Substitutions in a nanobody against a Campylobacterales Arm DNA-binding domain-containing protein

Target sequence: MARTIAPLTNIEIKSAKSKEKDYKLFDGGGLFILVVKSGGKRWRLKYRFNNKEKVLSIGTYPVLSLKDAREIRDNYKNLIAKGIDPIEQKK

Starting nanobody, numbered sequentially along the chain: QVQLVEYGGGSVQAGGYLRLSCVASGSTSDIYFVGWYRQAPGKERELVASIFSFGGIIYADSVKGRFTISRDNAKNTVYLQMNSLKPEDTAVYYCAAMLASNLDTAYWGQGTQVTVSS

Predicted structure:
């Protein structure tokens, strides 16, 4: 049976605390938030392009909310579907 | 490093309009993201509208169709045109920016008050 990832909630992200090592909380569709041991929460997008796995930095929480990060993920996935690598477009 | 200053706040009657300006100085060519946020008393700060250097734009559902974000790179200014204002739009409005060289840090303006009376 395929494993599924439960979507994040605003409460989970807000209440997440730094640990001794960086850790990830996954929303699905390649979107995750990195909780950094030094403090901070950073949005990332994991995706595949031309048979390579890549990770794109999106920005920082709480400047970018969960809703914002999801909308950006969906926009970038549309670019990927059109054959455009989001890392190259970000420049 | 960037510095942000908001302009254009004030008092207006419901149905009116205001245009806010977020003027950036410093390392402005490195700006990746500019967002407008608002915070009413007793409420959390919320995203109102944002613009990315690549052209992406996000609006909160509560302002879609009424507010428009735009950018004038020659003036290092991001605008928020607020039309059809409602009393629930009353808040302190802040702009924030992130630089492409460090997406882990945000720079904030000091805010400008918008008051919409019925």
């Amino acid at each position: 049976m395929a494993r599924t990832i439960a979507p994040l909630t605003n409460i989970e992200i807000k209440s997440a605390k730094s640990k001794e090592k960086d850790y990830k909380l996954f929303d699905g569709g390649g979107l995750f938030i990195l909780v950094v041991k030094s403090g901070g929460k950073r949005w990332r997008l994991k995706y595949r392009f031309n048979n390579k796995e890549k990770v794109l930095s999106i920005g920082t929480y709480p400047v970018l909310s969960l809703k914002d990060a999801r909308e950006i993920r969906d926009n970038y996935k549309n670019l990927i579907a059109k054959g455009i690598d989001p890392i190259e477009q970000k420049k | 490093q960037v510095q942000l200053v908001e302009y254009g706040g004030g008092s207006v009657q419901a149905g009116g309009y205001l245009r806010l300006s977020c003027v950036a100085s410093g390392s402005t060519s490195d700006i990746y993201f500019v967002g407008w946020y608002r915070q009413a008393p007793g409420k959390e700060r919320e995203l109102v509208a944002s613009i990315f250097s690549f052209g992406g734009i996000i609006y909160a559902d509560s302002v879609k169709g009424r507010f428009t974000i735009s950018r004038d790179n020659a003036k290092n200014t991001v605008y928020l045109q607020m039309n059809s204002l409602k009393p629930e739009d009353t808040a302190v409005y802040y702009c924030a920016a992130m630089l492409a060289s460090n997406l882990d840090t945000a720079y904030w303006g000091q805010g400008t008050q918008v008051t919409v009376s019925s």

All structures and outcomes here are computed predictions, and no affinity has been measured.

Step 1. Y32W/F33V changes neighboring positions in the binder's CDR1. Tyr32 only grazes target Ile58 and Tyr76, while Phe33 rests on target Val63 and Leu64. The variant's predicted grip on the target is far looser than before, and the starting design remains the parent. No reliable binding mode emerges. Valine may be too short to cover the hydrophobic Val63 and Leu64, or tryptophan too bulky for its site.

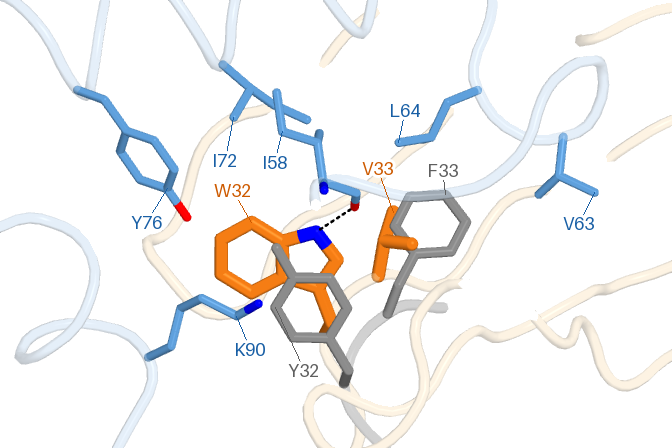
Y32W/F33V near target Ile58, Val63, Leu64 and Tyr76, with old side chains gray, new ones orange and target residues blue. Each close-up shows one of several predicted models, with close polar atoms joined by dashes; some don't hold up in repeat predictions, and the text doesn't count them.

Step 2. L103P/D104E lies in CDR3. Binder Leu103 touches target Ser57 and Ile58, and Asp104 forms salt bridges with target Arg42 and Arg44. Introducing the pair raises predicted affinity, and the variant becomes the parent. Pro103 and Glu104 keep these contacts, and the longer glutamate also reaches target Thr60. Binder Tyr32 gains a hydrogen bond to the backbone of target Ile58, and the Ala100 backbone gains one to target Lys90, although Phe33 leaves target Val63. Proline may stiffen the loop while glutamate reaches the arginines more easily, but their contributions cannot be separated.

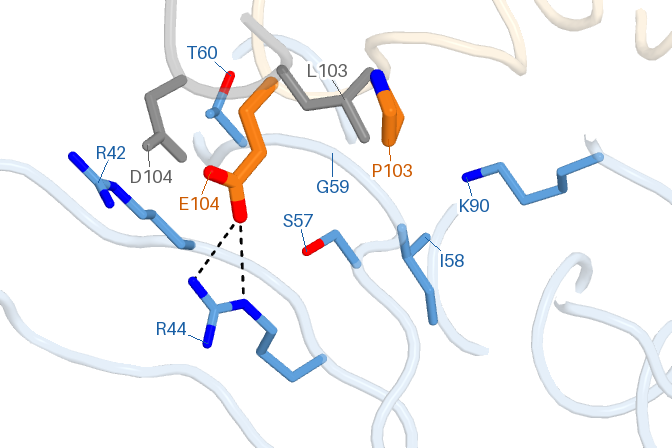
L103P/D104E with target Arg42, Arg44, Ser57, Ile58 and Thr60.

Step 3. M98R/S101T also alters CDR3. Binder Met98 lies against target Gly59, Val63 and Leu64, whereas Ser101 has no lasting contact. The predicted effect on binding, judged against the parent, is a large reduction, so the parent stays. The variant cannot be placed with confidence. Arginine is the likelier cause, since it would bring a charge onto a nonpolar patch.

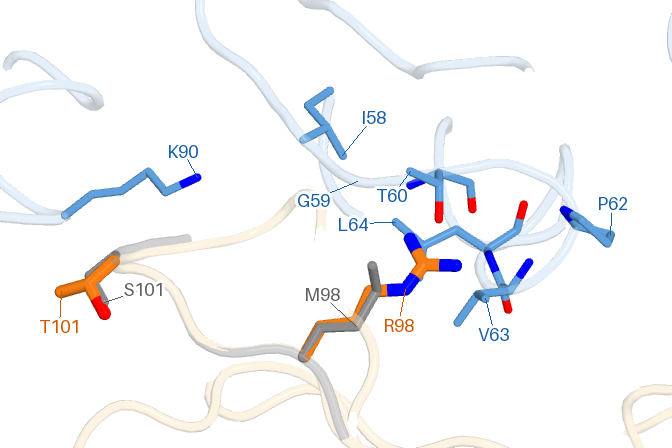
M98R/S101T overlaid on the parent's pose, near target Gly59, Val63 and Leu64.

Step 4. S101L/A106W enlarges CDR3 side chains: binder Ser101, which is free of the target, and Ala106, which touches target Val63. The variant's modelled grip is much looser, and neither substitution is kept. Its position on the target is uncertain. An alanine already within reach of Val63 probably leaves little room for an indole ring.

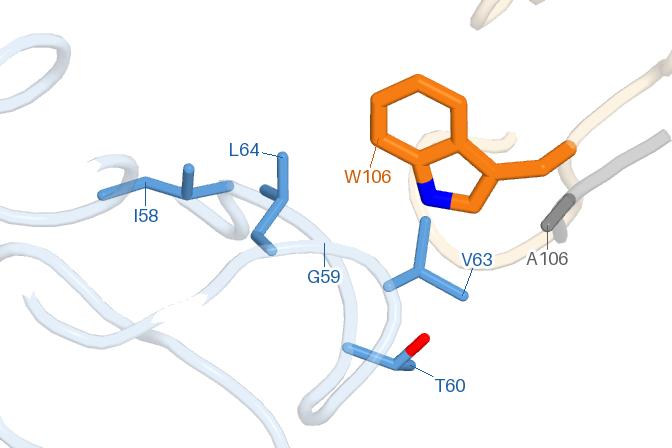
A106W beside target Val63 and Leu64.

Step 5. F33Y/S50M spans CDR1 and CDR2. In the parent, Phe33 meets target Leu64 and Asp68, and Ser50 hydrogen-bonds to that same aspartate. Introducing these substitutions sharply lowers predicted affinity, and the parent is unchanged. No dependable complex is modelled. Methionine cannot replace serine's hydroxyl as a partner for Asp68, and the extra bulk at either position may crowd the site.

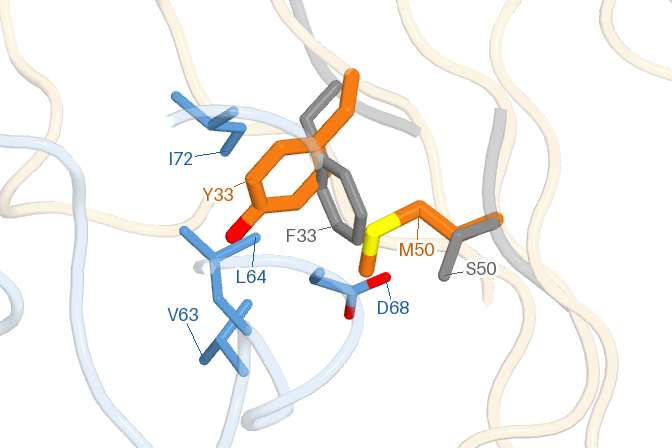
F33Y/S50M overlaid on the parent's pose, near target Val63, Leu64 and Asp68.

Step 6. A100F/E104W puts aromatic rings into CDR3. Binder Ala100 bonds through its backbone to target Lys90, and Glu104 touches target Thr60 and pairs with Arg42 and Arg44. The predicted effect on binding is about neutral, and the parent is retained. Phe100 leans on Lys90, and Trp104 covers target Arg42, Ser57 and Gly59. The salt bridges and the backbone bond disappear, as do Pro103's contacts with target Ser57 and Ile58. Broad rings against long cationic side chains may make up for what is lost.

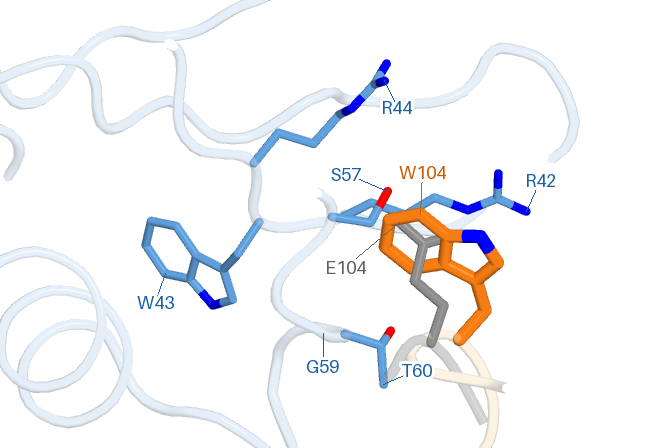
E104W with target Arg42, Arg44, Ser57 and Gly59.

Step 7. M98H/S101D replaces binder Met98, which sits on target Gly59, Val63 and Leu64, and the unengaged Ser101. The variant's predicted grip is far looser than the parent's, so it is set aside. The prediction settles on no trustworthy arrangement. Histidine is polar and rigid, and plausibly suits this hydrophobic patch as poorly as arginine does.

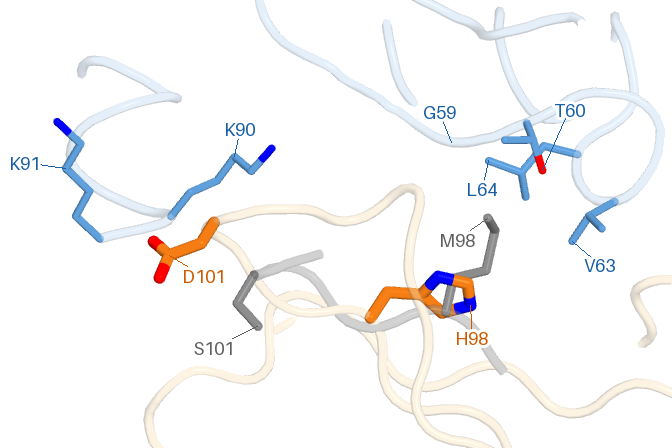
M98H/S101D with target Gly59, Val63, Leu64 and Lys90.

Step 8. I58V/S101D shortens binder Ile58, a CDR2 residue touching target Lys67 and Glu71, and makes the unengaged Ser101 acidic. Introducing the pair raises predicted affinity, and this variant is the new parent. Val58 touches the same residues and Asp101 finds no steady partner, so the contacts do not explain the gain. Because Asp101 is tolerated here, histidine becomes the likely cause of the loss in step 7.

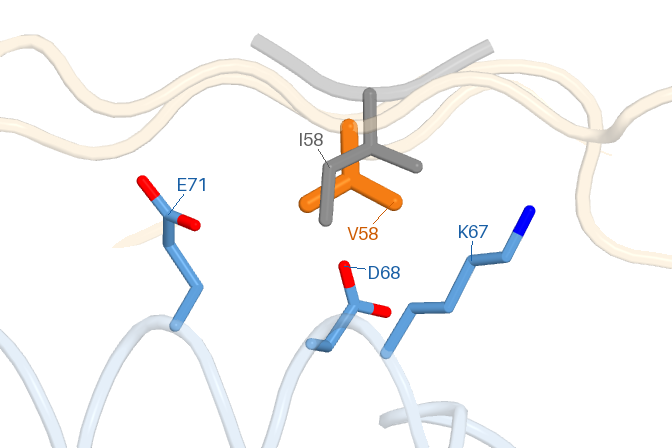
I58V beside target Lys67, Asp68 and Glu71.

Step 9. F33S/S50A removes the ring of binder Phe33 from target Leu64 and Asp68, along with the Ser50 hydroxyl that bonds to Asp68. The computed effect on binding is a large reduction, and the parent stands. The variant has no well-defined placement. Shrinking these residues fares as badly as enlarging them in step 5, which suggests a closely fitted site, though neither position is tested alone.

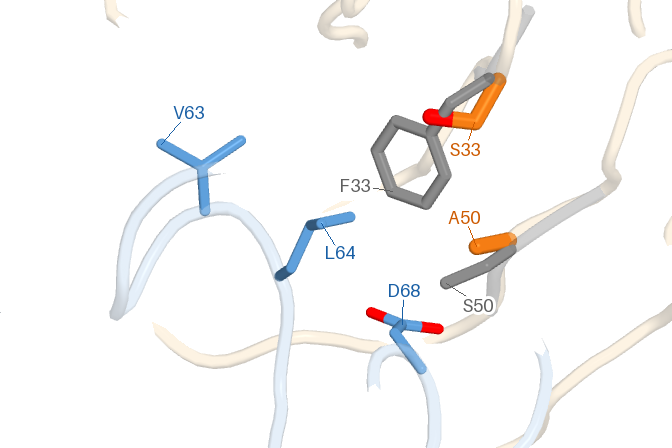
F33S/S50A overlaid on the parent's pose, near target Val63, Leu64 and Asp68.

Step 10. Y32H/F54S replaces aromatic residues facing a target helix. Binder Tyr32 now touches target Ile72 and hydrogen-bonds to Tyr76, while Phe54, in CDR2, lies along target Glu71 and Asn75. The variant's expected grip is much looser, and it is dropped. His32 merely brushes Ile72 and Tyr76, and Ser54 hardly reaches Asn75. The smaller side chains appear to leave much of the helix uncovered.

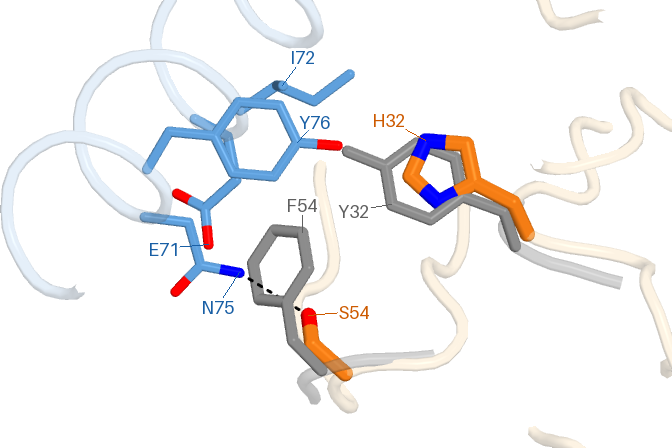
Y32H/F54S with target Glu71, Ile72, Asn75 and Tyr76.

Step 11. S50N/F54D changes binder Ser50, the hydrogen-bond partner of target Asp68, and Phe54, which covers target Glu71 and Asn75. Introducing them greatly lowers predicted affinity, and the parent stays. No convincing complex results. Aspartate would put a negative charge near Glu71, and asparagine, although able to donate a hydrogen bond, may not fit where serine does.

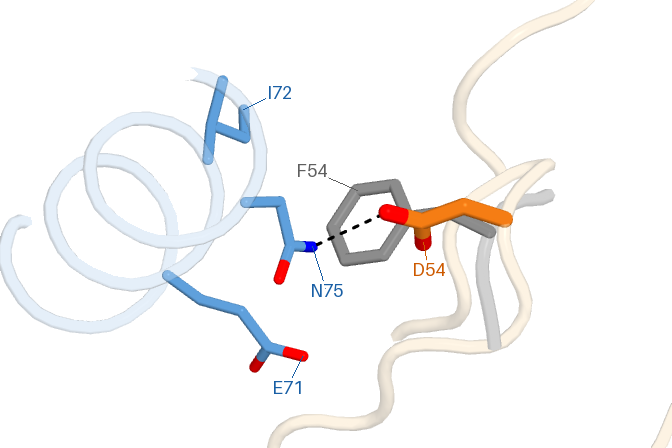
F54D near target Glu71, Ile72 and Asn75.

Step 12. S50Y/F52A shifts bulk within CDR2. Binder Ser50 bonds to target Asp68, and Phe52 spreads across target Asp68, Glu71 and Ile72. The predicted effect on binding is a steep reduction, so neither substitution is carried forward. The binding mode is unresolved. Tyrosine is probably too large for the space beside Asp68, and alanine may also give up contact with Ile72.

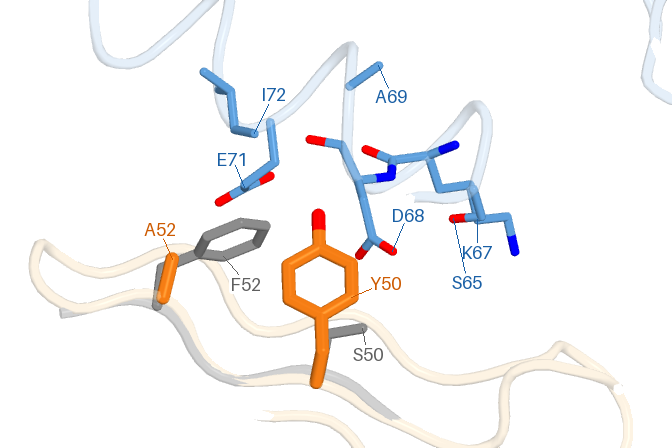
S50Y/F52A overlaid on the parent's pose, near target Asp68, Glu71 and Ile72.

Step 13. Y32R/F54L returns to binder Tyr32, on target Ile72 and Tyr76, and Phe54, on target Glu71 and Asn75. The variant's predicted grip is far looser, and the parent is kept. Arg32 still hydrogen-bonds to Tyr76 but loses Ile72, and Leu54 moves to Tyr76. Binder Phe52 also slides from target Asp68 and Glu71 toward Tyr76, and Glu104 loses a contact with target Gly59. The hydrogen bond alone seems insufficient without the rings that seat these loops on the helix.

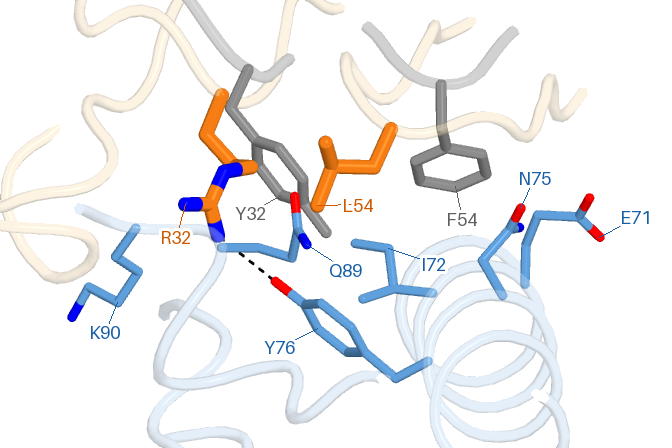
Y32R/F54L with target Glu71, Ile72, Asn75 and Tyr76.

Step 14. F54S/A106L shrinks binder Phe54, on target Glu71 and Asn75, and enlarges Ala106, next to target Val63. Introducing this pair lowers modelled affinity by a wide margin, leaving the parent in place. The variant cannot be positioned reliably. Ser54 still allows a modelled complex in step 10, so crowding by Leu106 may add to the cost of losing the ring.

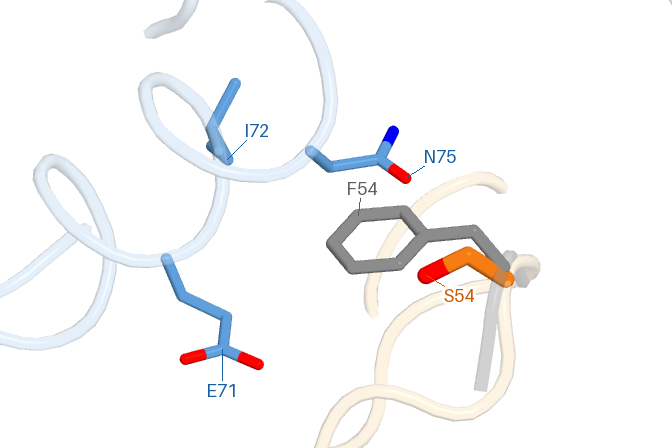
F54S overlaid on the parent's pose, near target Glu71, Ile72 and Asn75.

Step 15. F52T/M98L changes binder Phe52, on target Asp68, Glu71 and Ile72, and Met98, on target Gly59, Val63 and Leu64. The predicted effect on binding is an improvement, and the variant becomes the parent. Thr52 keeps only Ile72, while Leu98 holds Val63 and Leu64. Binder Tyr32, Phe33 and Phe54 gain contact with target Ile58, Val63 and Tyr76, respectively. Phe54 and Val58 leave target Glu71, and Glu104 leaves target Thr60. Together, the more compact side chains may let the binder settle onto the hydrophobic surface. The ring at 52 is evidently dispensable here, which points toward Tyr50 as the problem in step 12.

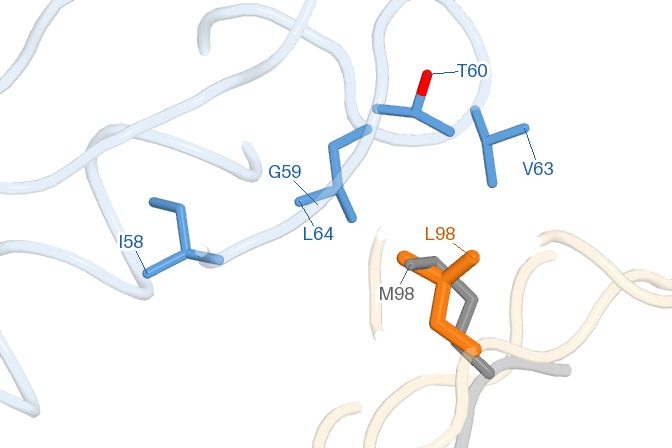
M98L with target Gly59, Val63 and Leu64.

Step 16. F54I/A106R replaces binder Phe54, now on target Asn75 and Tyr76, and Ala106, on target Val63. The variant's computed grip is much looser, and it is not kept. No credible placement is found. Isoleucine lacks phenylalanine's flat face, and arginine brings bulk and charge to Val63, so either could be responsible.

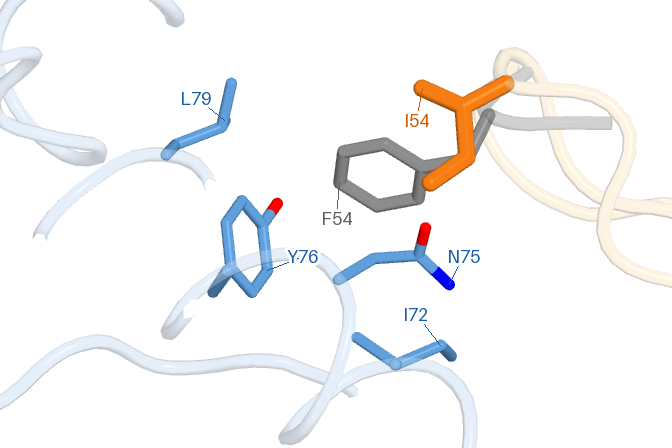
F54I overlaid on the parent's pose, near target Ile72, Asn75 and Tyr76.

Step 17. Y32I/V58W alters binder Tyr32, which touches target Ile58, Ile72 and Tyr76 and hydrogen-bonds to the Ile58 backbone, and binder Val58, which meets target Lys67 and Asp68. Introducing the pair greatly lowers predicted affinity, and the parent stays. Ile32 only skims target Ile58, and Trp58 retains just Lys67. The framework suffers too: binder Tyr37 loses packing with target Val63, and Asp61 loses its salt bridge to Lys67. Isoleucine lacks tyrosine's reach and hydroxyl, and tryptophan may push the framework away.

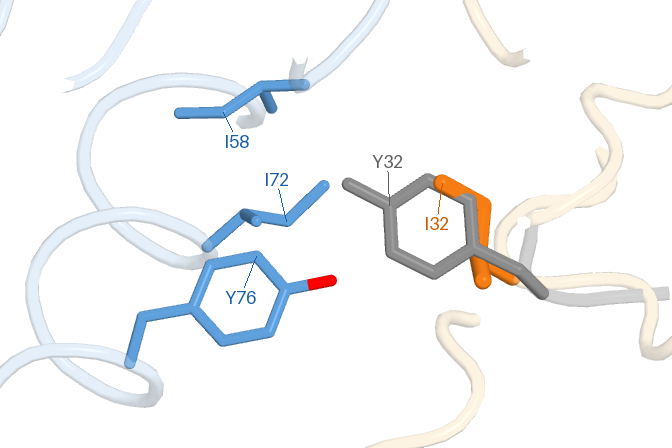
Y32I with target Ile58, Ile72 and Tyr76.

The best design is the parent from step 15, carrying F52T/I58V/M98L/S101D/L103P/D104E. It has a confidently modelled interface and is predicted to bind far better than the starting nanobody.

Final sequence: QVQLVEYGGGSVQAGGYLRLSCVASGSTSDIYFVGWYRQAPGKERELVASITSFGGIVYADSVKGRFTISRDNAKNTVYLQMNSLKPEDTAVYYCAALLADNPETAYWGQGTQVTVSS

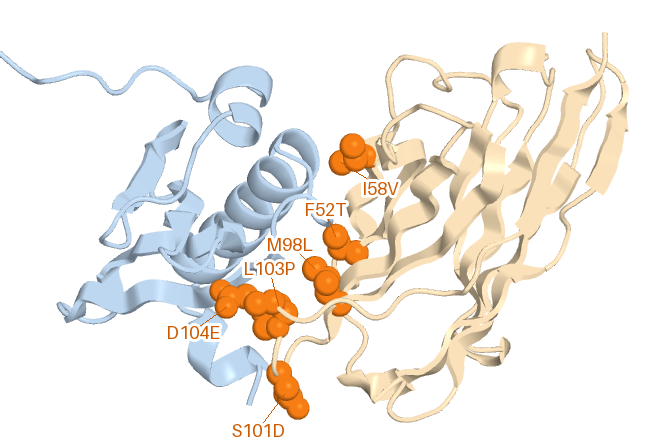
The final complex, with the target pale blue, the binder pale orange and side chains that differ from the start as orange spheres.

The predictions favor a close, nonpolar fit around target Val63 and Leu64, supplied by binder Phe33, Leu98 and Ala106 with framework Tyr37 and Trp108. Along the target helix, they favor a small hydrogen-bond donor, Ser50, at target Asp68, compact side chains at binder 52 and 58, and aromatic rings at 32 and 54. Tyr32 links target Ile58, Ile72 and Tyr76, while Phe54 covers target Asn75 and Tyr76.

Acidic binder residues match the surrounding positive charges: Glu44 with target Lys14, Asp61 with target Lys67, and Glu104, next to Pro103, with target Arg42 and Arg44. Position 104 has some latitude, since tryptophan paired with Phe100 is predicted to bind about as well. Binder Lys64 remains close to the like charge of target Lys67, and no step tests it.

The predictions disfavor polar or charged residues at binder 98, larger ones at 106, tryptophan at 58, and every replacement tried at 32, 33, 50 and 54. Since substitutions always come in pairs, each single-position preference is an inference.